# A helical minibinder on the loops of dual specificity protein phosphatase 23

The surface covered by this binder consisted mostly of loops, in which aromatic rings and a methionine lay among charged side chains. It belonged to dual specificity protein phosphatase 23 from Pterygota, and the binder was a 76-residue miniprotein that met it with two helices.

Target sequence: MLYETTHTKNHFFSISEYSTPPYNFSWIVEGCLAGMACPSNTSEIRYLVENGIGHLVTLSKDRIPPMDDDSIRNHIKWTVIPVVEFEPPTLDDMKKFIAICKEHQGKSAVGVHCRMGRGRTGVMLACYLVRFHGLSPDKAITEVRLKRPGSIETYQQEVAVKTYHDFLRSTAYKTDS

Starting binder sequence: RRERLEQLGEQMAMVTDDFKRIMKRRRRQHRKQRAKAGGEGQRAVDALFRALVRADRAFYLTYLAQLTAAREEVLQ

On the binder's first helix, Asp18 formed salt bridges with target Arg63 and Arg115, Arg21 paired with target Asp62, and Ile22 and Arg25 rested against target Phe86. On the second helix, Asp56 paired with target Arg118, while Phe59, Thr62, Tyr63 and Gln66 gathered around target Tyr23.

All structures and changes in binding described here were computed, not measured. Each step tested one binder mutation against the reference, the best design up to that point. Residues belong to the binder unless identified as the target's.

## 1. Tyr63Ser

Tyr63Ser, in the second helix, left the ranking about the same. The tyrosine had lain against target Tyr23 and Met116, whereas serine hydrogen-bonded to target Tyr23. The binder shifted, losing the backbone hydrogen bond between Phe59 and target Tyr23 while Gln7 gained bonds to target Thr20 and Glu44. Gains and losses may have balanced, and Tyr63 was retained.

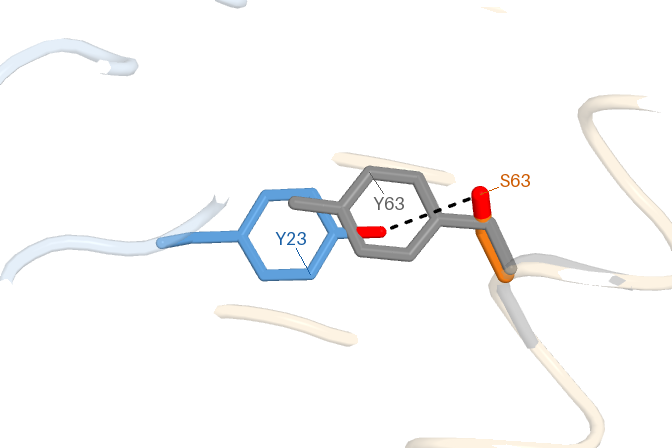
Tyr63Ser beside target Tyr23, with the old side chain in gray, the new one in orange and the target in blue. Dashes in these pictures mark polar contacts in a single prediction; some don't hold up in repeat predictions, and the text doesn't count them.

## 2. Ile22Leu

With Ile22Leu, in the first helix, the design ranked worse. Isoleucine had touched the ring of target Phe86, but the variant could not be placed reliably on the target. No structural explanation could therefore be given for the cost of so conservative an exchange, and the reference stood.

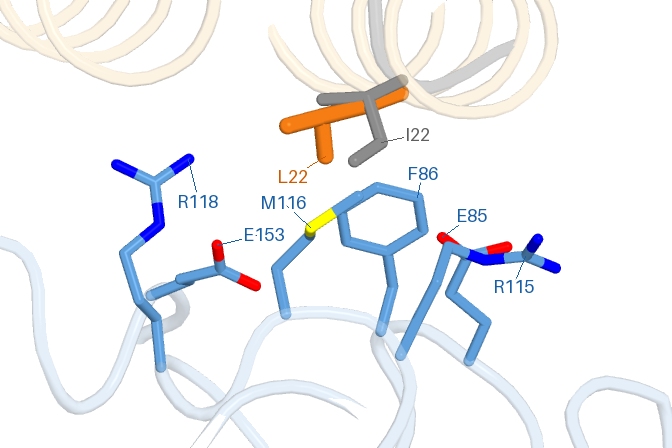
Ile22Leu, overlaid on the earlier pose, among target residues including Phe86, Arg118 and Glu153.

## 3. Arg1Ser

Arg1Ser strengthened predicted binding and became the reference. Neither residue, in the loop at the binder's amino terminus, made a persistent contact with the target. The mutation removed a positive charge near the start of a helix, where serine is generally well suited, but the contacts did not explain the gain.

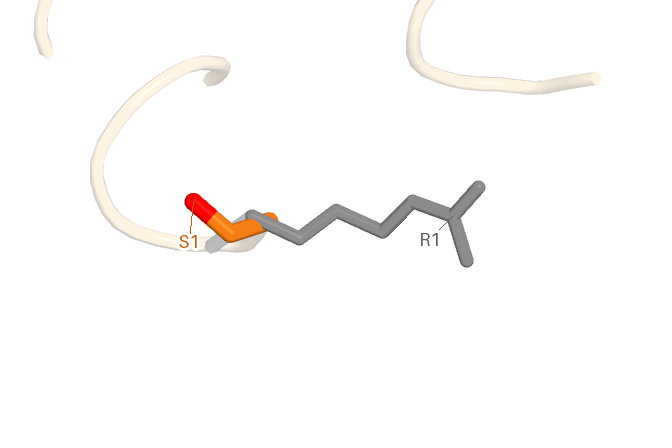
Arg1Ser, with no target residue near enough to be drawn.

## 4. Arg25Tyr

The modelled interface improved with Arg25Tyr, which was carried forward alongside Ser1. Both side chains reached from the first helix to target Phe86, but a tyrosine ring plausibly made a better partner for phenylalanine than a flexible, charged chain did.

Elsewhere, two contacts seen in the starting model reappeared: the hydrogen bond from Gln11 to target Ser40 and the salt bridge from Asp18 to target Arg63. Asp18 also ceased to lie near the like charge of target Glu85, while Met14 lost touch with target Arg115.

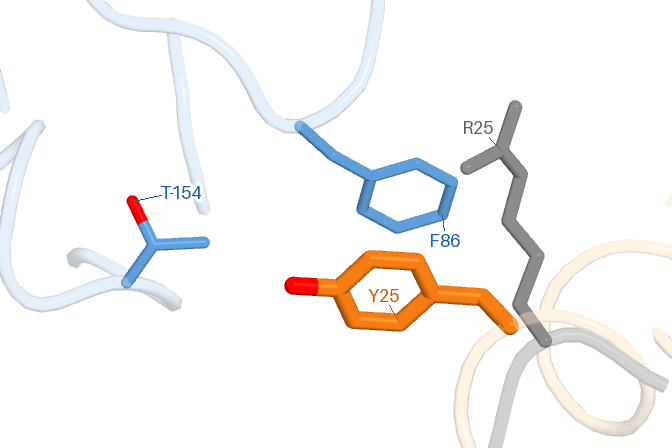
Arg25Tyr with target Phe86 and Thr154.

## 5. Arg21Asn

Arg21Asn ranked far lower than the reference and was discarded. From the first helix, arginine had formed salt bridges with target Asp62 and Glu85 and had lain against target Arg115 despite their shared charge. Asparagine kept no lasting contact. It was probably too short to reach the two carboxylates, and it had no charge to offer them.

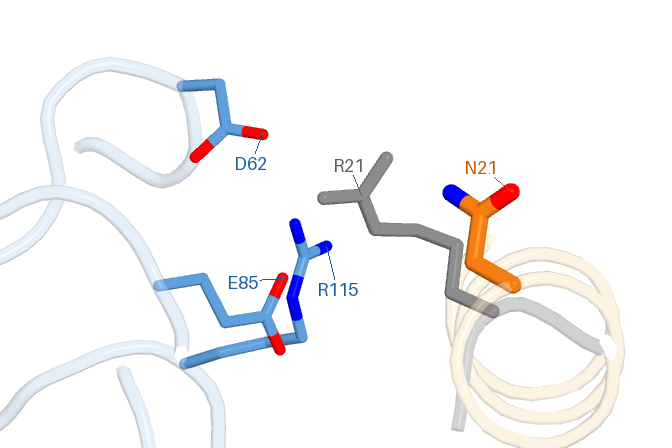
Arg21Asn with target Asp62, Glu85 and Arg115.

## 6. Ile22Ala

Predicted binding was essentially unchanged by Ile22Ala, and the reference kept its isoleucine. Trimming the side chain to a methyl group removed its contact with target Phe86. That contact apparently contributed little here, perhaps because Tyr25, one helical turn away, also covered the ring.

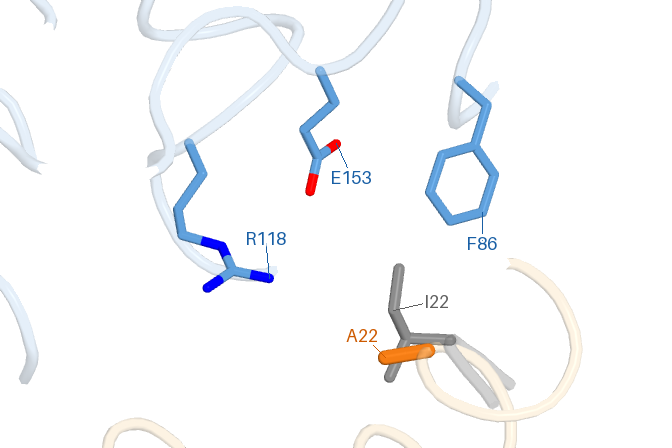
Ile22Ala with target Phe86, Arg118 and Glu153.

## 7. Asp18Pro

Asp18Pro underperformed severely in silico and was not kept. Aspartate had paired with target Arg63 and Arg115 and touched target Met116, whereas the variant yielded no dependable binding geometry. Proline lacks both the negative charge and the backbone amide hydrogen needed within a helix. Lost salt bridges, a distorted first helix or both could have been responsible.

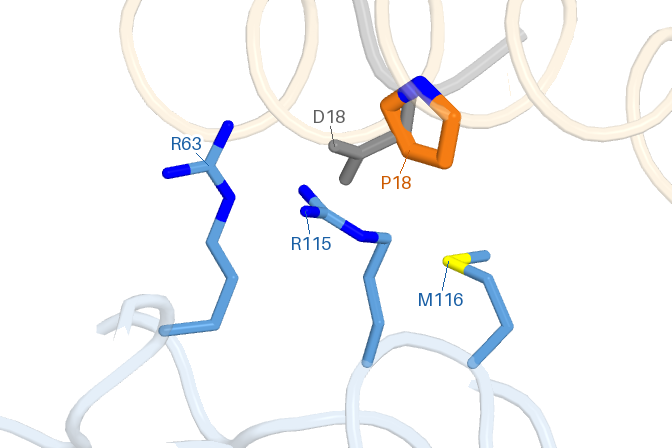
Asp18Pro with target Arg63, Arg115 and Met116.

## 8. Phe59Tyr

In the second helix, Phe59Tyr made predicted binding much weaker, so the reference was unchanged. Phenylalanine had sat among target Tyr23, Asn24, Met116 and Arg118, with a backbone hydrogen bond to the first of these. The added hydroxyl may have found neither room nor a polar partner there, although the variant's placement was too uncertain to confirm this.

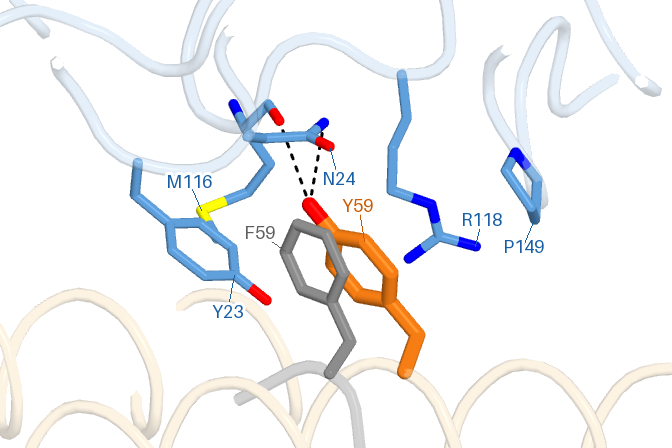
Phe59Tyr with target Tyr23, Asn24, Met116, Arg118 and Pro149.

## 9. Asp56Trp

The design carrying Asp56Trp ranked lower and was set aside. A salt bridge from the second helix to target Arg118 gave way to an indole ring lying against target Arg118 and Glu153. The binder shifted, bringing Gln11 and Met14 onto target Tyr23 but separating Asp18 from target Arg63 and Gln11 from target Ser40. The new packing seemingly did not repay the polar interactions lost.

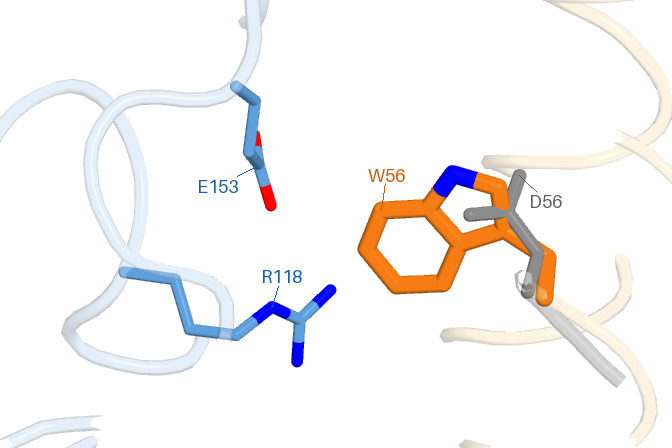
Asp56Trp with target Arg118 and Glu153.

## 10. Ile22Leu with Ser1 and Tyr25

Ile22Leu, now made in a reference containing Ser1 and Tyr25, ranked about level and was not adopted. Leucine met target Phe86 just as isoleucine had, consistent with their similar size and hydrophobicity. The contrast with step 2 suggested that the effect of this mutation could depend on the surrounding sequence.

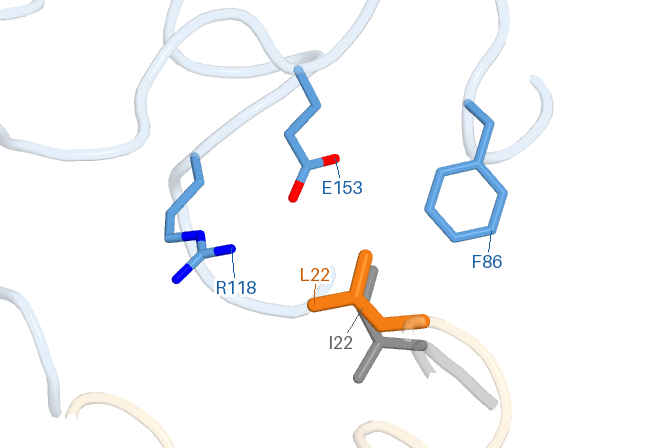
Ile22Leu with target Phe86, Arg118 and Glu153.

## 11. Gln66Phe

With Gln66Phe, in the second helix, the modelled interface deteriorated sharply, and glutamine stayed. Either side chain touched target Tyr23, but in the variant that tyrosine lost its contact with Thr62 and its backbone hydrogen bond with Phe59. Although two aromatic rings can pair well, the rigid phenyl group probably disturbed the fit of its neighbours.

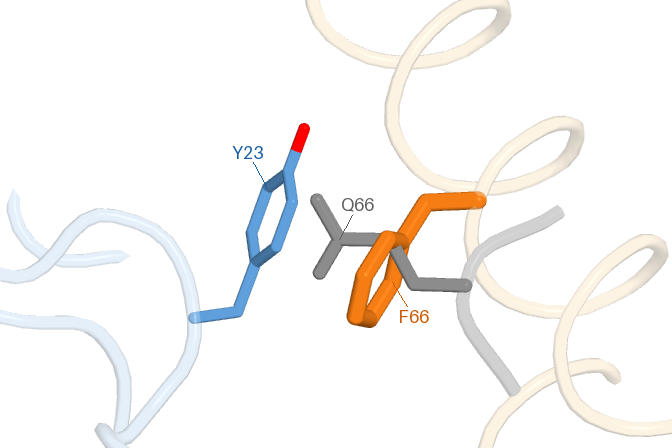
Gln66Phe with target Tyr23.

## 12. Phe59Leu

Phe59Leu ranked far higher and became the reference, joining Ser1 and Tyr25. Leucine gave up the ring's contacts with target Tyr23, Asn24 and Met116, stayed against target Arg118 and reached target Pro149. The binder shifted so that Gln11 and Met14 met target Tyr23, with Met14 also touching target Met116.

Arg26 no longer lay near the like charge of target Arg118, although the links from Gln11 to target Ser40 and from Asp18 to target Arg63 were lost. A smaller nonpolar side chain may have let both helices settle more favourably. Several of the same changes had accompanied Asp56Trp, however, so they were unlikely to explain the gain alone.

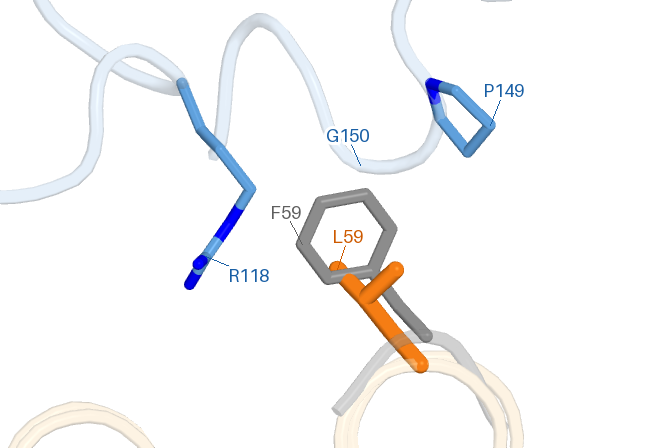
Phe59Leu with target Arg118, Pro149 and Gly150.

## 13. Asp18Thr

Predicted binding weakened with Asp18Thr, which was dropped. In the new reference, aspartate bridged target Arg115 and Arg118 and touched target Met116, while lying near the like charge of target Glu153. Threonine touched only that glutamate, and the binder adopted a different pose. Together with step 7, this suggested that the carboxylate mattered, its attraction to two arginines outweighing the nearby repulsion.

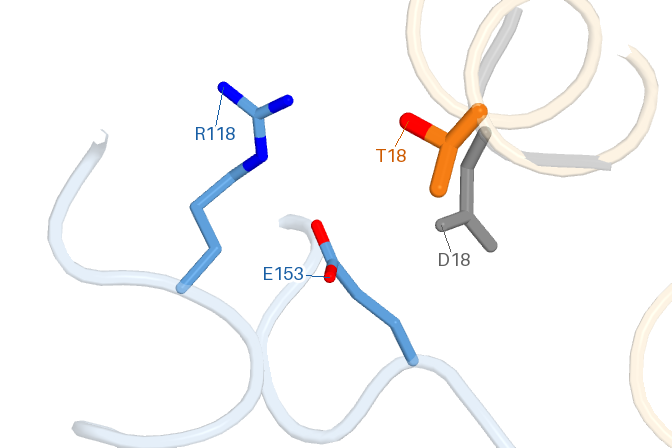
Asp18Thr with target Arg118 and Glu153.

## 14. Leu67Arg

Leu67Arg, late in the second helix, underperformed the reference in silico and was rejected. Both residues lay against target Tyr23, so no lost partner accounted for the result. Leucine's compact hydrocarbon surface presumably suited the ring better than a long chain ending in a charge that gained no salt bridge.

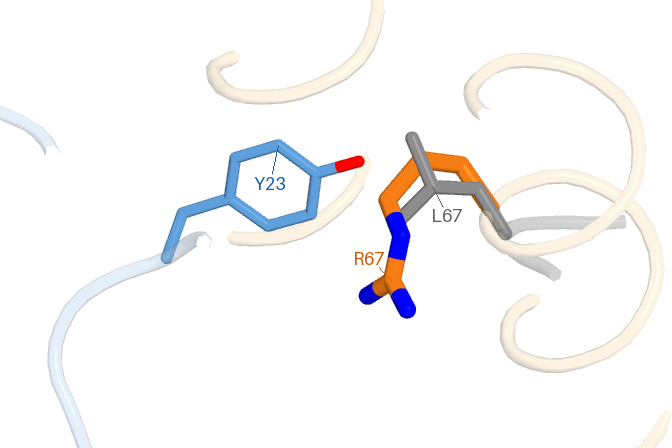
Leu67Arg with target Tyr23.

## 15. Arg4Asn

Arg4Asn made no appreciable difference to the ranking, and arginine remained. Early in the first helix, Arg4 had touched target Tyr18 in the starting design, but it had no stable contact in the current reference. Asparagine made none either, as might be expected of a position now outside the interface.

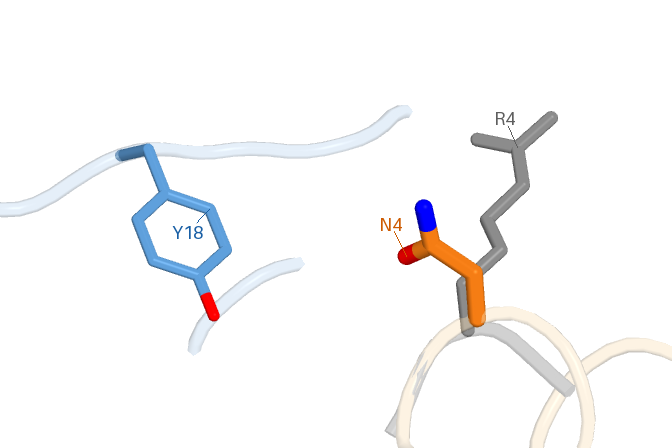
Arg4Asn with target Tyr18.

## 16. Ile22Leu with Ser1, Tyr25 and Leu59

In the reference containing Leu59, Ile22Leu left predicted binding much as it was and was not retained. Isoleucine had touched target Phe86 and Glu153. Leucine kept only the first contact, while Val15 gained one with target Met116. This modest redistribution of packing appeared to carry no net benefit.

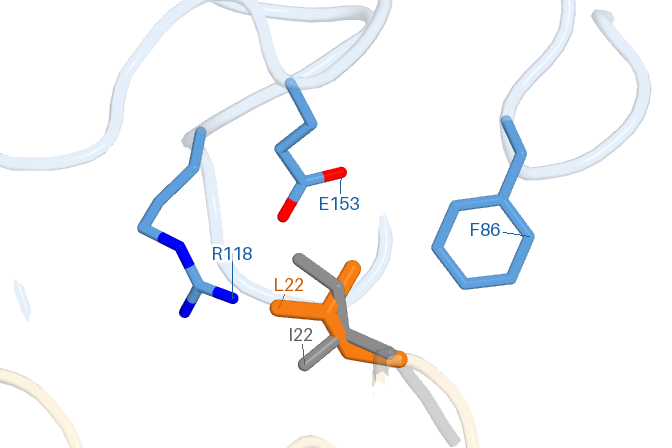
Ile22Leu beside target Phe86, Arg118 and Glu153.

## 17. Arg4Phe

The Arg4Phe variant ranked on a par with the reference, which stayed in place. Like arginine, phenylalanine found no consistent partner on the target. Charged, polar and aromatic residues had thus performed alike at position 4, suggesting that it contributed little in this pose.

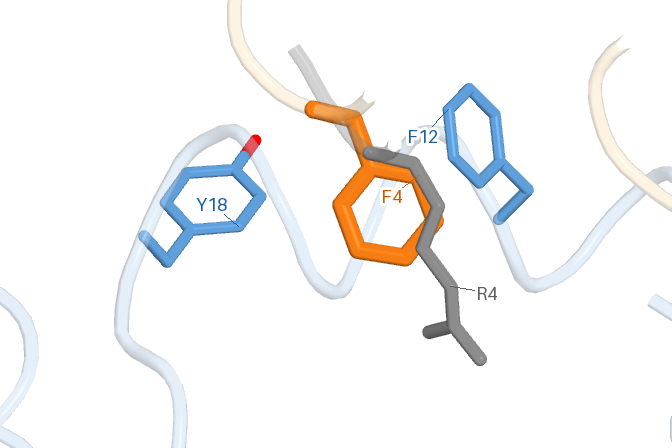
Arg4Phe with target Phe12 and Tyr18.

## The resulting design

The best design combined Arg1Ser, Arg25Tyr and Phe59Leu. It ranked far better than the start, and its interface was predicted with confidence.

Final binder sequence: SRERLEQLGEQMAMVTDDFKRIMKYRRRQHRKQRAKAGGEGQRAVDALFRALVRADRALYLTYLAQLTAAREEVLQ

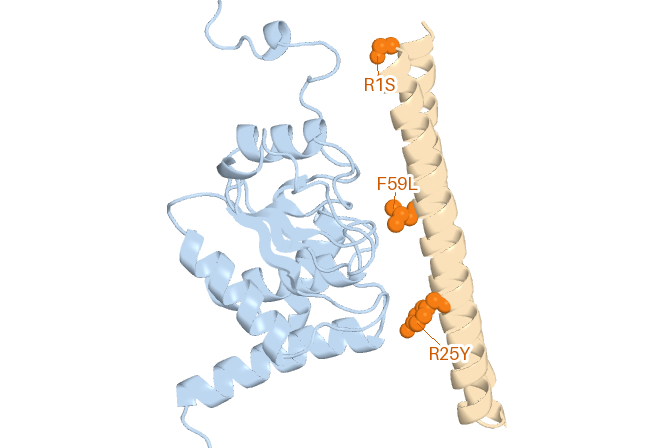
The final complex, with the target in pale blue, the binder in pale orange and the side chains introduced by Arg1Ser, Arg25Tyr and Phe59Leu as orange spheres.

## What this target wants from a binder

Along the first helix, the predictions favoured complementary charges: an acid at position 18, between target Arg115 and Arg118, and a long basic side chain at 21, reaching target Glu85. They preferred tyrosine to arginine at 25, against target Phe86 and Thr154. Serine was also preferred at position 1, although it made no steady contact.

On the second helix, they favoured a medium-sized aliphatic residue at 59, against target Arg118 and Pro149, and a nonpolar one at 67. In the final model, Gln11, Met14, Val15, Tyr63 and Leu67 surrounded target Tyr23, though only Leu67 was tested in that pose. Position 4 was permissive, as was 22 in the later references, but neither offered a gain.

The predictions argued against proline or threonine at 18, asparagine at 21, tyrosine at 59 and arginine at 67. In the earlier pose they also disfavoured bulky aromatics at 56 and 66, even though both touched the target. Overall, they favoured keeping the charge pairs of the first helix and fitting the size of each nonpolar side chain to its site.